# Mutating a minibinder against a DUF503 domain-containing protein

An arginine near the end of a helix marks the binding site on our target, a bacterial DUF503 domain-containing protein. Beside it lie strands rich in valine and alanine.

Target sequence: MVIGSQRVRLFIPHCNSLKEKRSVLRKTIHRLRTHYNCAVAEVDDQNLWQSAILAIVTVAANRPQVDSLLQTIMRDLETAADFQVVEEYLEYL

Starting minibinder, 83 residues: SNPEAAELLRGLSEAELRRLLAQFEPKRRQFEAPLGYLERRRREAERREGAGRPYTKLDRVYDFLKAAVRALREAIADVRAAL

Predicted starting complex, target first:
Amino acid sequence: MVIGSQRVRLFIPHCNSLKEKRSVLRKTIHRLRTHYNCAVAEVDDQNLWQSAILAIVTVAANRPQVDSLLQTIMRDLETAADFQVVEEYLEYL
Amino acid sequence: SNPEAAELLRGLSEAELRRLLAQFEPKRRQFEAPLGYLERRRREAERREGAGRPYTKLDRVYDFLKAAVRALREAIADVRAAL
Repeated sequence: MVIGSQRVRLFIPHCNSLKEKRSVLRKTIHRLRTHYNCAVAEVDDQNLWQSAILAIVTVAANRPQVDSLLQTIMRDLETAADFQVVEEYLEYL
Repeated sequence: SNPEAAELLRGLSEAELRRLLAQFEPKRRQFEAPLGYLERRRREAERREGAGRPYTKLDRVYDFLKAAVRALREAIADVRAAL
């Protein structure tokens, strides 16, 4: 069993309040949870309007399977119109 | 339970509530095993290194999964109470 933990910083250029940020993130988090085998939540920058840090955790039998899933999830995030991925950091357990 | 989630549940039909359970329950079960694995590894690290050991990626991911599983358990309980 391999656990992959991907941290992602999102820049949200069109966001002018915490309420707007939370709406964007809720939609995104719900989409990721529904479409992929992952646990996801905002873990930092909660009080910033245009910045969010998500943690995305998955489990699979081996590291290549973890990598394949996380690459698919990152592609989904990178094609979204509401924000930009500006940092990413992957670690394994 | 999350008050924001509880407010949303009041507006949902029985069919919608059951759909939420069908989403939440498998995910809770799916992450309980890795949570238990990380808990055992944390206890082993404490035994080896003592209570003053540094906060590492093991602890970050454990804390995250612990919170995620707790939130799922609470959400499931809230949905069941609304049914």

All structures and binding outcomes here come from computation rather than experiment. Each design mutates the incumbent, the best so far, and only improvements carry forward.

## Q30F

If we make Q30F, do we lose affinity? No, we are predicted to gain it. On binder helix 2, glutamine hydrogen-bonds to target N37, whereas phenylalanine rests against N37 and V59. Covering the nonpolar valine probably outweighs the lost bond. This design becomes the incumbent.

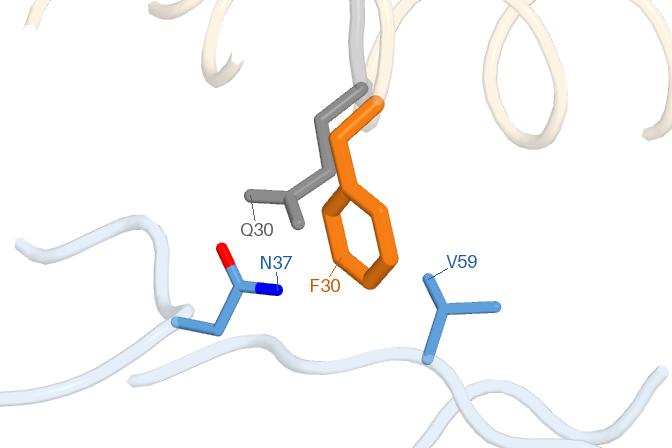
Q30F, with the old side chain gray, the new one orange, and target N37 and V59 blue. The close-ups each come from a single predicted structure, whose polar contacts are dashed; the text goes by what most predictions agree on, which may be fewer bonds.

## L8D+K57R

Assume L8D+K57R is introduced. Is binding predicted to drop? No, it should stay level. Neither residue at binder position 8 makes steady contact. On helix 3, arginine copies lysine, lying against target E91 and L93 and hydrogen-bonding to the Y92 backbone. The incumbent stays.

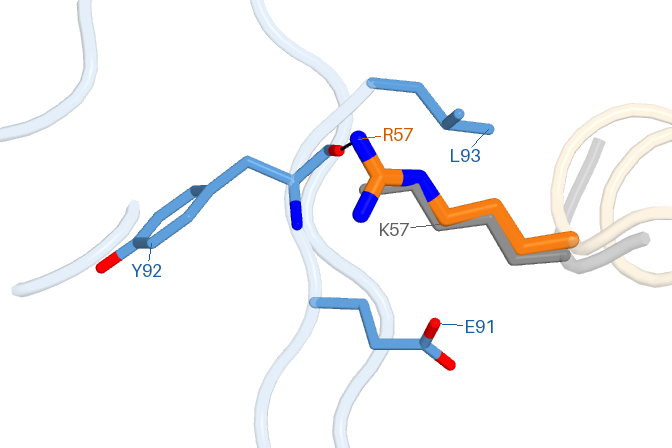
K57R beside target E91, Y92 and L93.

## F31Y+L58I

With F31Y+L58I, is binding tightened or loosened? Loosened, by the look of the prediction. Tyrosine keeps phenylalanine's contacts with target C38 and A39 and adds hydrogen bonds to their backbone, while isoleucine meets target L93 more fully. Binder K27, however, loses its bond to the target's Y36 backbone. This design alone cannot apportion the blame.

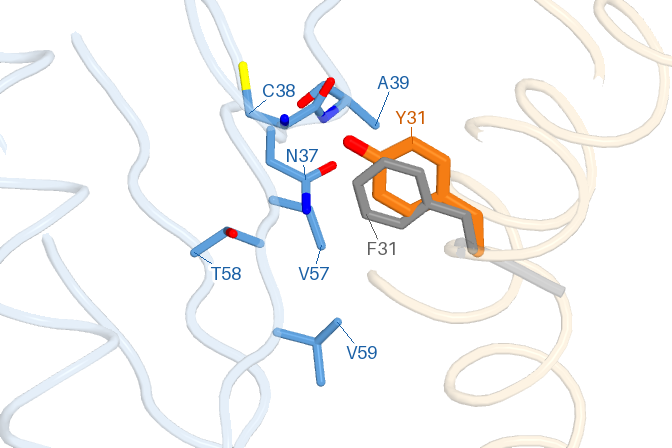
F31Y among target N37 to A39 and V57 to V59.

## F31Y

Does F31Y alone give the target a stronger partner than the incumbent? No, a weaker one is predicted, even without L58I. Tyrosine adds hydrogen bonds to the backbone of target N37, C38, A39 and V57. Stripping water from its hydroxyl may cost more than these bonds repay.

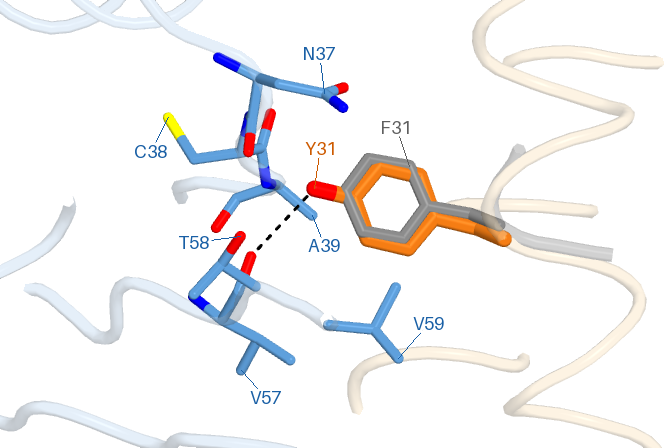
F31Y with target N37 to A39 and V57 to V59.

## R60L+A68V

Could R60L+A68V cost the binder some grip? Yes, the modelled grip loosens greatly. Binder R60 forms a salt bridge with target E91, despite sitting near the like-charged R7. Leucine removes both attraction and repulsion, only grazing R7. Valine presses closer to target A39 than alanine does. The lost bridge, crowding or both could be responsible.

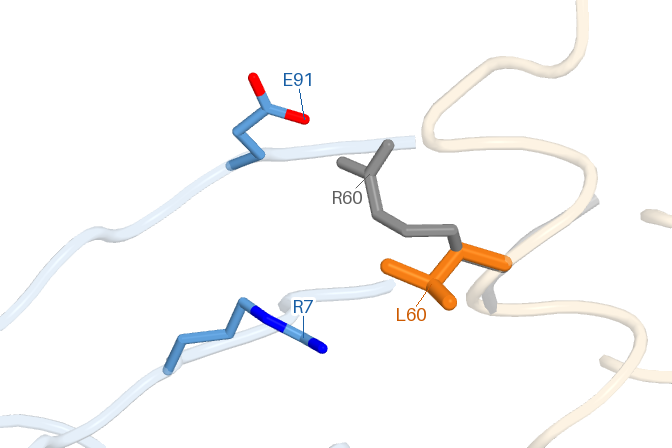
R60L near target R7 and E91.

## K27M+P34Y

If we make K27M+P34Y, do we lose affinity? Yes, predicted affinity falls steeply, and the binder cannot be placed reliably. In the incumbent, K27 hydrogen-bonds to the backbone of target R33 and Y36, and P34 nestles against target I3 and V59. Methionine cannot donate those bonds and tyrosine may not fit, but neither explanation is tested separately.

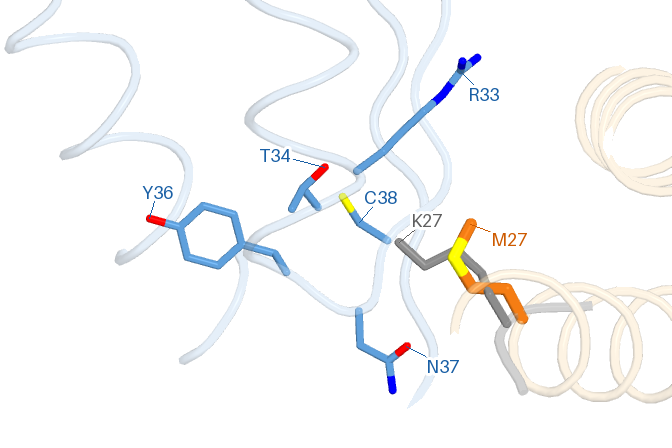
K27M laid onto the earlier pose, near target R33, T34 and Y36 to C38.

## F24Y+A71D

Assume F24Y+A71D is introduced. Is binding predicted to drop? No, it is predicted to rise substantially. Neither original residue touches the target steadily. Tyrosine, on helix 2, now hydrogen-bonds to target H30 and leans on R33 and T34. Aspartate, on helix 3, forms salt bridges with target R26 and R33 and touches A41.

Binder E4 also gains contact with target R22, S23 and R26, although binder F30 leaves target N37 and binder Y37 leaves target I3. Matching the target's positively charged helix plausibly explains the gain, with credit belonging to the pair. Both mutations join Q30F in the incumbent.

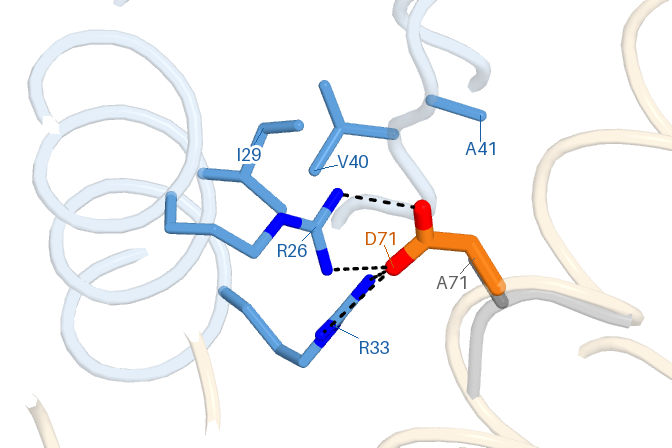
A71D among target R26, I29, R33, V40 and A41, with the old binder laid onto the new pose.

## Y24W

With Y24W, is binding tightened or loosened? Seemingly neither, as modelled. Tryptophan lies against target H30 and R33 but gives up the H30 hydrogen bond and the T34 contact. Its broader ring may compensate. The incumbent keeps tyrosine.

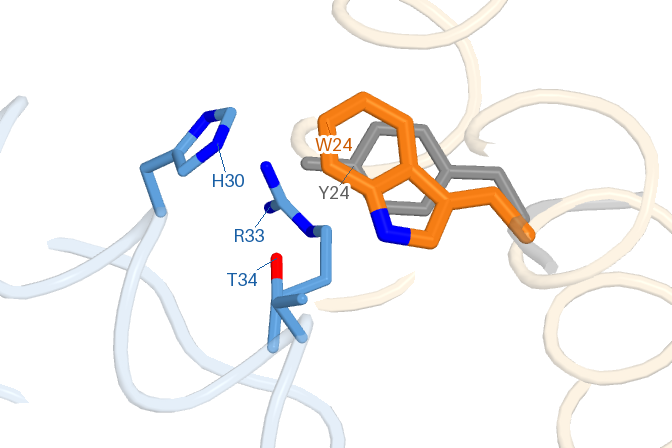
Y24W beside target H30, R33 and T34.

## F31W

Does F31W give the target a stronger partner than the incumbent? No, a far weaker one is predicted. Phenylalanine fits among target N37, C38, A39, T58 and V59. Tryptophan trades N37 for V57, the binder shifts, and its E4 leaves the target helix. The larger ring seems too bulky for this niche.

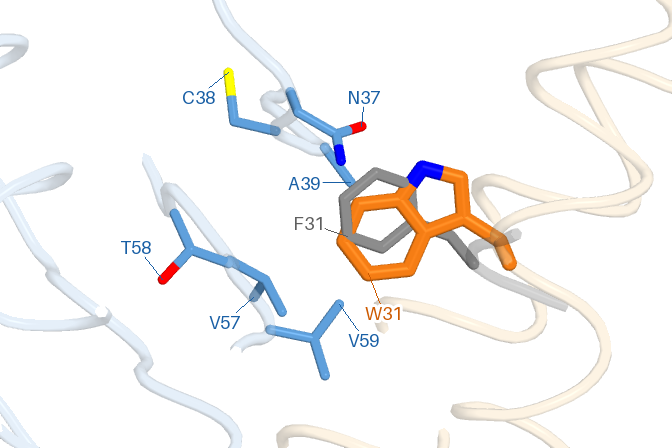
F31W among target N37 to A39 and V57 to V59.

## F64L

Could F64L cost the binder some grip? No, the computed grip stays as before. From helix 3, leucine still covers target V43 and A55, losing the contact with R7. Nonpolar bulk apparently suffices without a ring. The incumbent keeps phenylalanine.

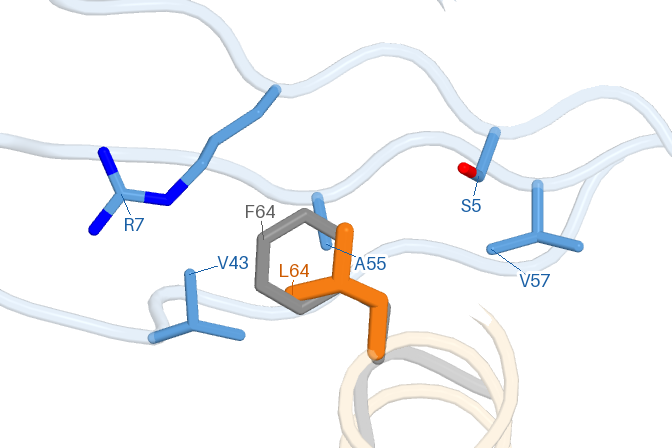
F64L facing target S5, R7, V43, A55 and V57.

## K57M+A68K

If we make K57M+A68K, do we lose affinity? Yes, predicted affinity falls sharply. Methionine still touches target E91 and L93 but loses the bond to the Y92 backbone. Where alanine tucks against target A39 and V40, lysine keeps only A39 and brings positive charge near R33. The binder shifts and its E4 disengages. Either mutation could be responsible.

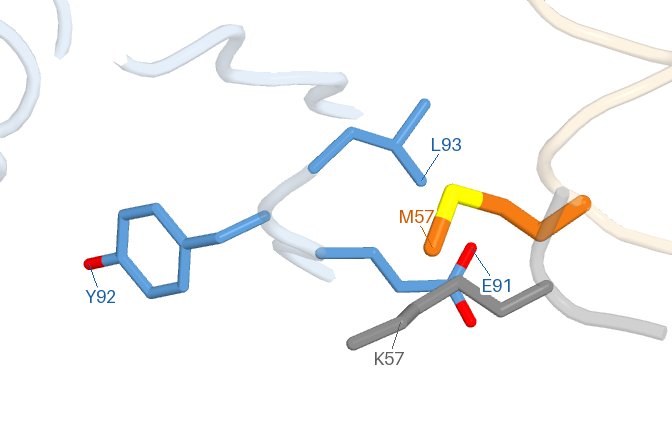
K57M beside target E91, Y92 and L93.

## L8R+F30Y

Assume L8R+F30Y is introduced. Is binding predicted to drop? Yes, by a wide margin. In this incumbent, L8 on helix 1 rests on target R26 and H30. Arginine loses both contacts, perhaps repelled by the positive helix, and binder E4 lets go too. Tyrosine keeps target V59, bonds to its backbone and reaches N37, though these additions need not be beneficial.

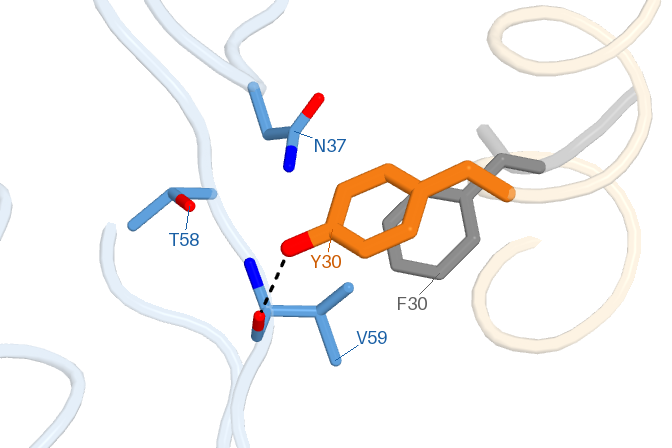
F30Y near target N37, T58 and V59.

## L20M+F31I

With L20M+F31I, is binding tightened or loosened? Much loosened, by the look of the model. Methionine preserves leucine's contact with target H30. Isoleucine keeps target A39 and T58 but loses N37, C38 and V59. An underfilled niche is the likelier cause, although F31I is not tested alone.

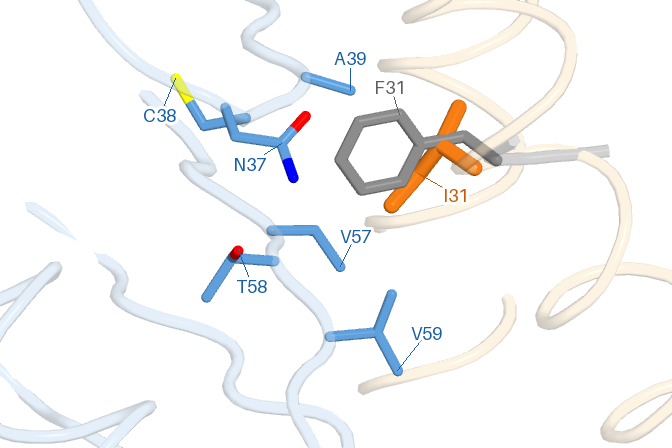
F31I among target N37 to A39 and V57 to V59.

## L72D

Does L72D give the target a stronger partner than the incumbent? No, a much weaker one is expected. Leucine on helix 3 lies against target R33. Aspartate, despite its complementary charge, finds no lasting contact, and binder E4 loses the target helix. Arginine has a nonpolar stem, which leucine may be covering.

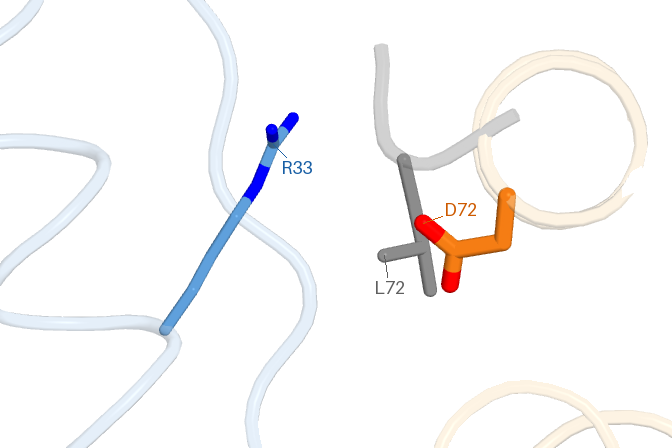
L72D near target R33.

## L20I+K57E

Could L20I+K57E cost the binder some grip? Yes, the predicted grip loosens severely. Isoleucine loses target H30. Glutamate gains a hydrogen bond to target S5 and a salt bridge with R7, but abandons Y92 and L93 and sits beside the like-charged E91. The binder shifts and its E4 detaches, so the combined losses apparently outweigh the new bonds.

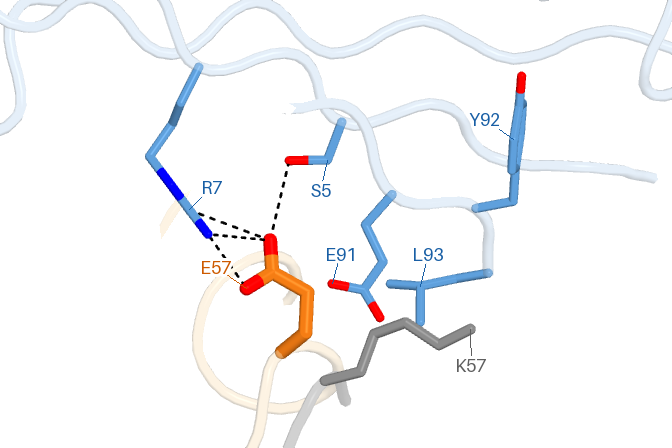
K57E among target S5, R7 and E91 to L93.

## R60K+A67T

If we make R60K+A67T, do we lose affinity? Yes, computed affinity falls a long way. Lysine keeps the bridge to target E91 but sits near the positive R7. Threonine loses alanine's faint contact with target A41 and V43. Elsewhere, binder E4, L20 and Y24 lose target R26, H30 and T34, respectively. The modest local changes do not readily explain so large a drop.

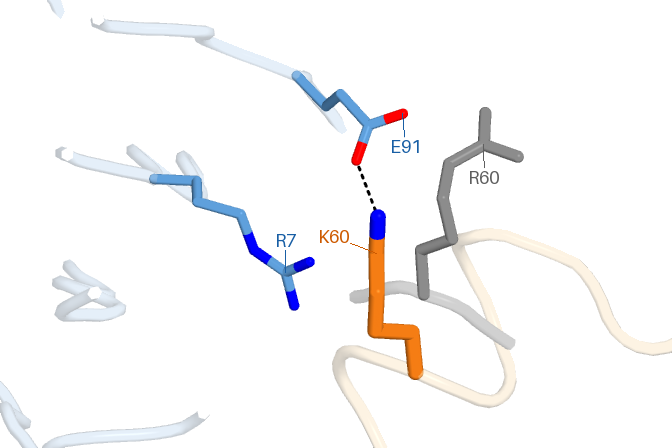
R60K near target R7 and E91.

## Q30F+F24Y+A71D

The best design carries these three mutations and is predicted to bind far better than the start, in a confidently modelled complex.

Final sequence: SNPEAAELLRGLSEAELRRLLAQYEPKRRFFEAPLGYLERRRREAERREGAGRPYTKLDRVYDFLKAAVRDLREAIADVRAAL

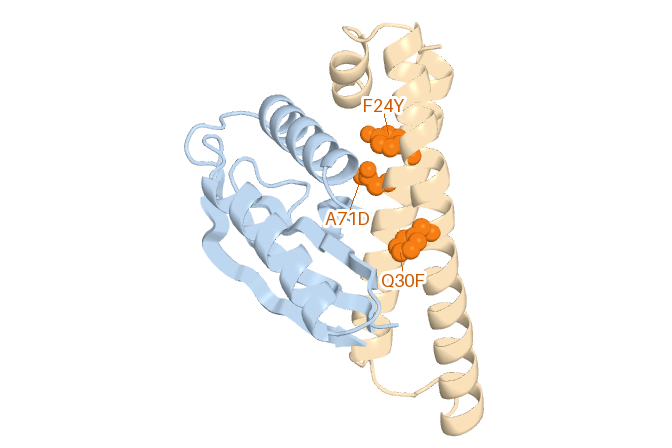
The final complex, with the target pale blue, the binder pale orange and mutated side chains as orange spheres.

## What this target wants

Along the target helix, the predictions favor a binder with tyrosine or tryptophan at 24 together with aspartate at 71, which bridges target R26 and R33. They also favor keeping binder leucines 8, 20 and 72, though only the last is tested alone.

Toward the strands, they favor phenylalanine at binder positions 30 and 31, and phenylalanine or leucine at 64. Paired mutations more tentatively support keeping binder K27, P34, R60, small residues at 67 and 68, and lysine or arginine at 57.

They disfavor a hydroxyl or larger ring at binder position 31, aspartate at 72 and, less certainly, positive charge facing the target helix. Extra hydrogen bonds alone do not ensure better predicted binding.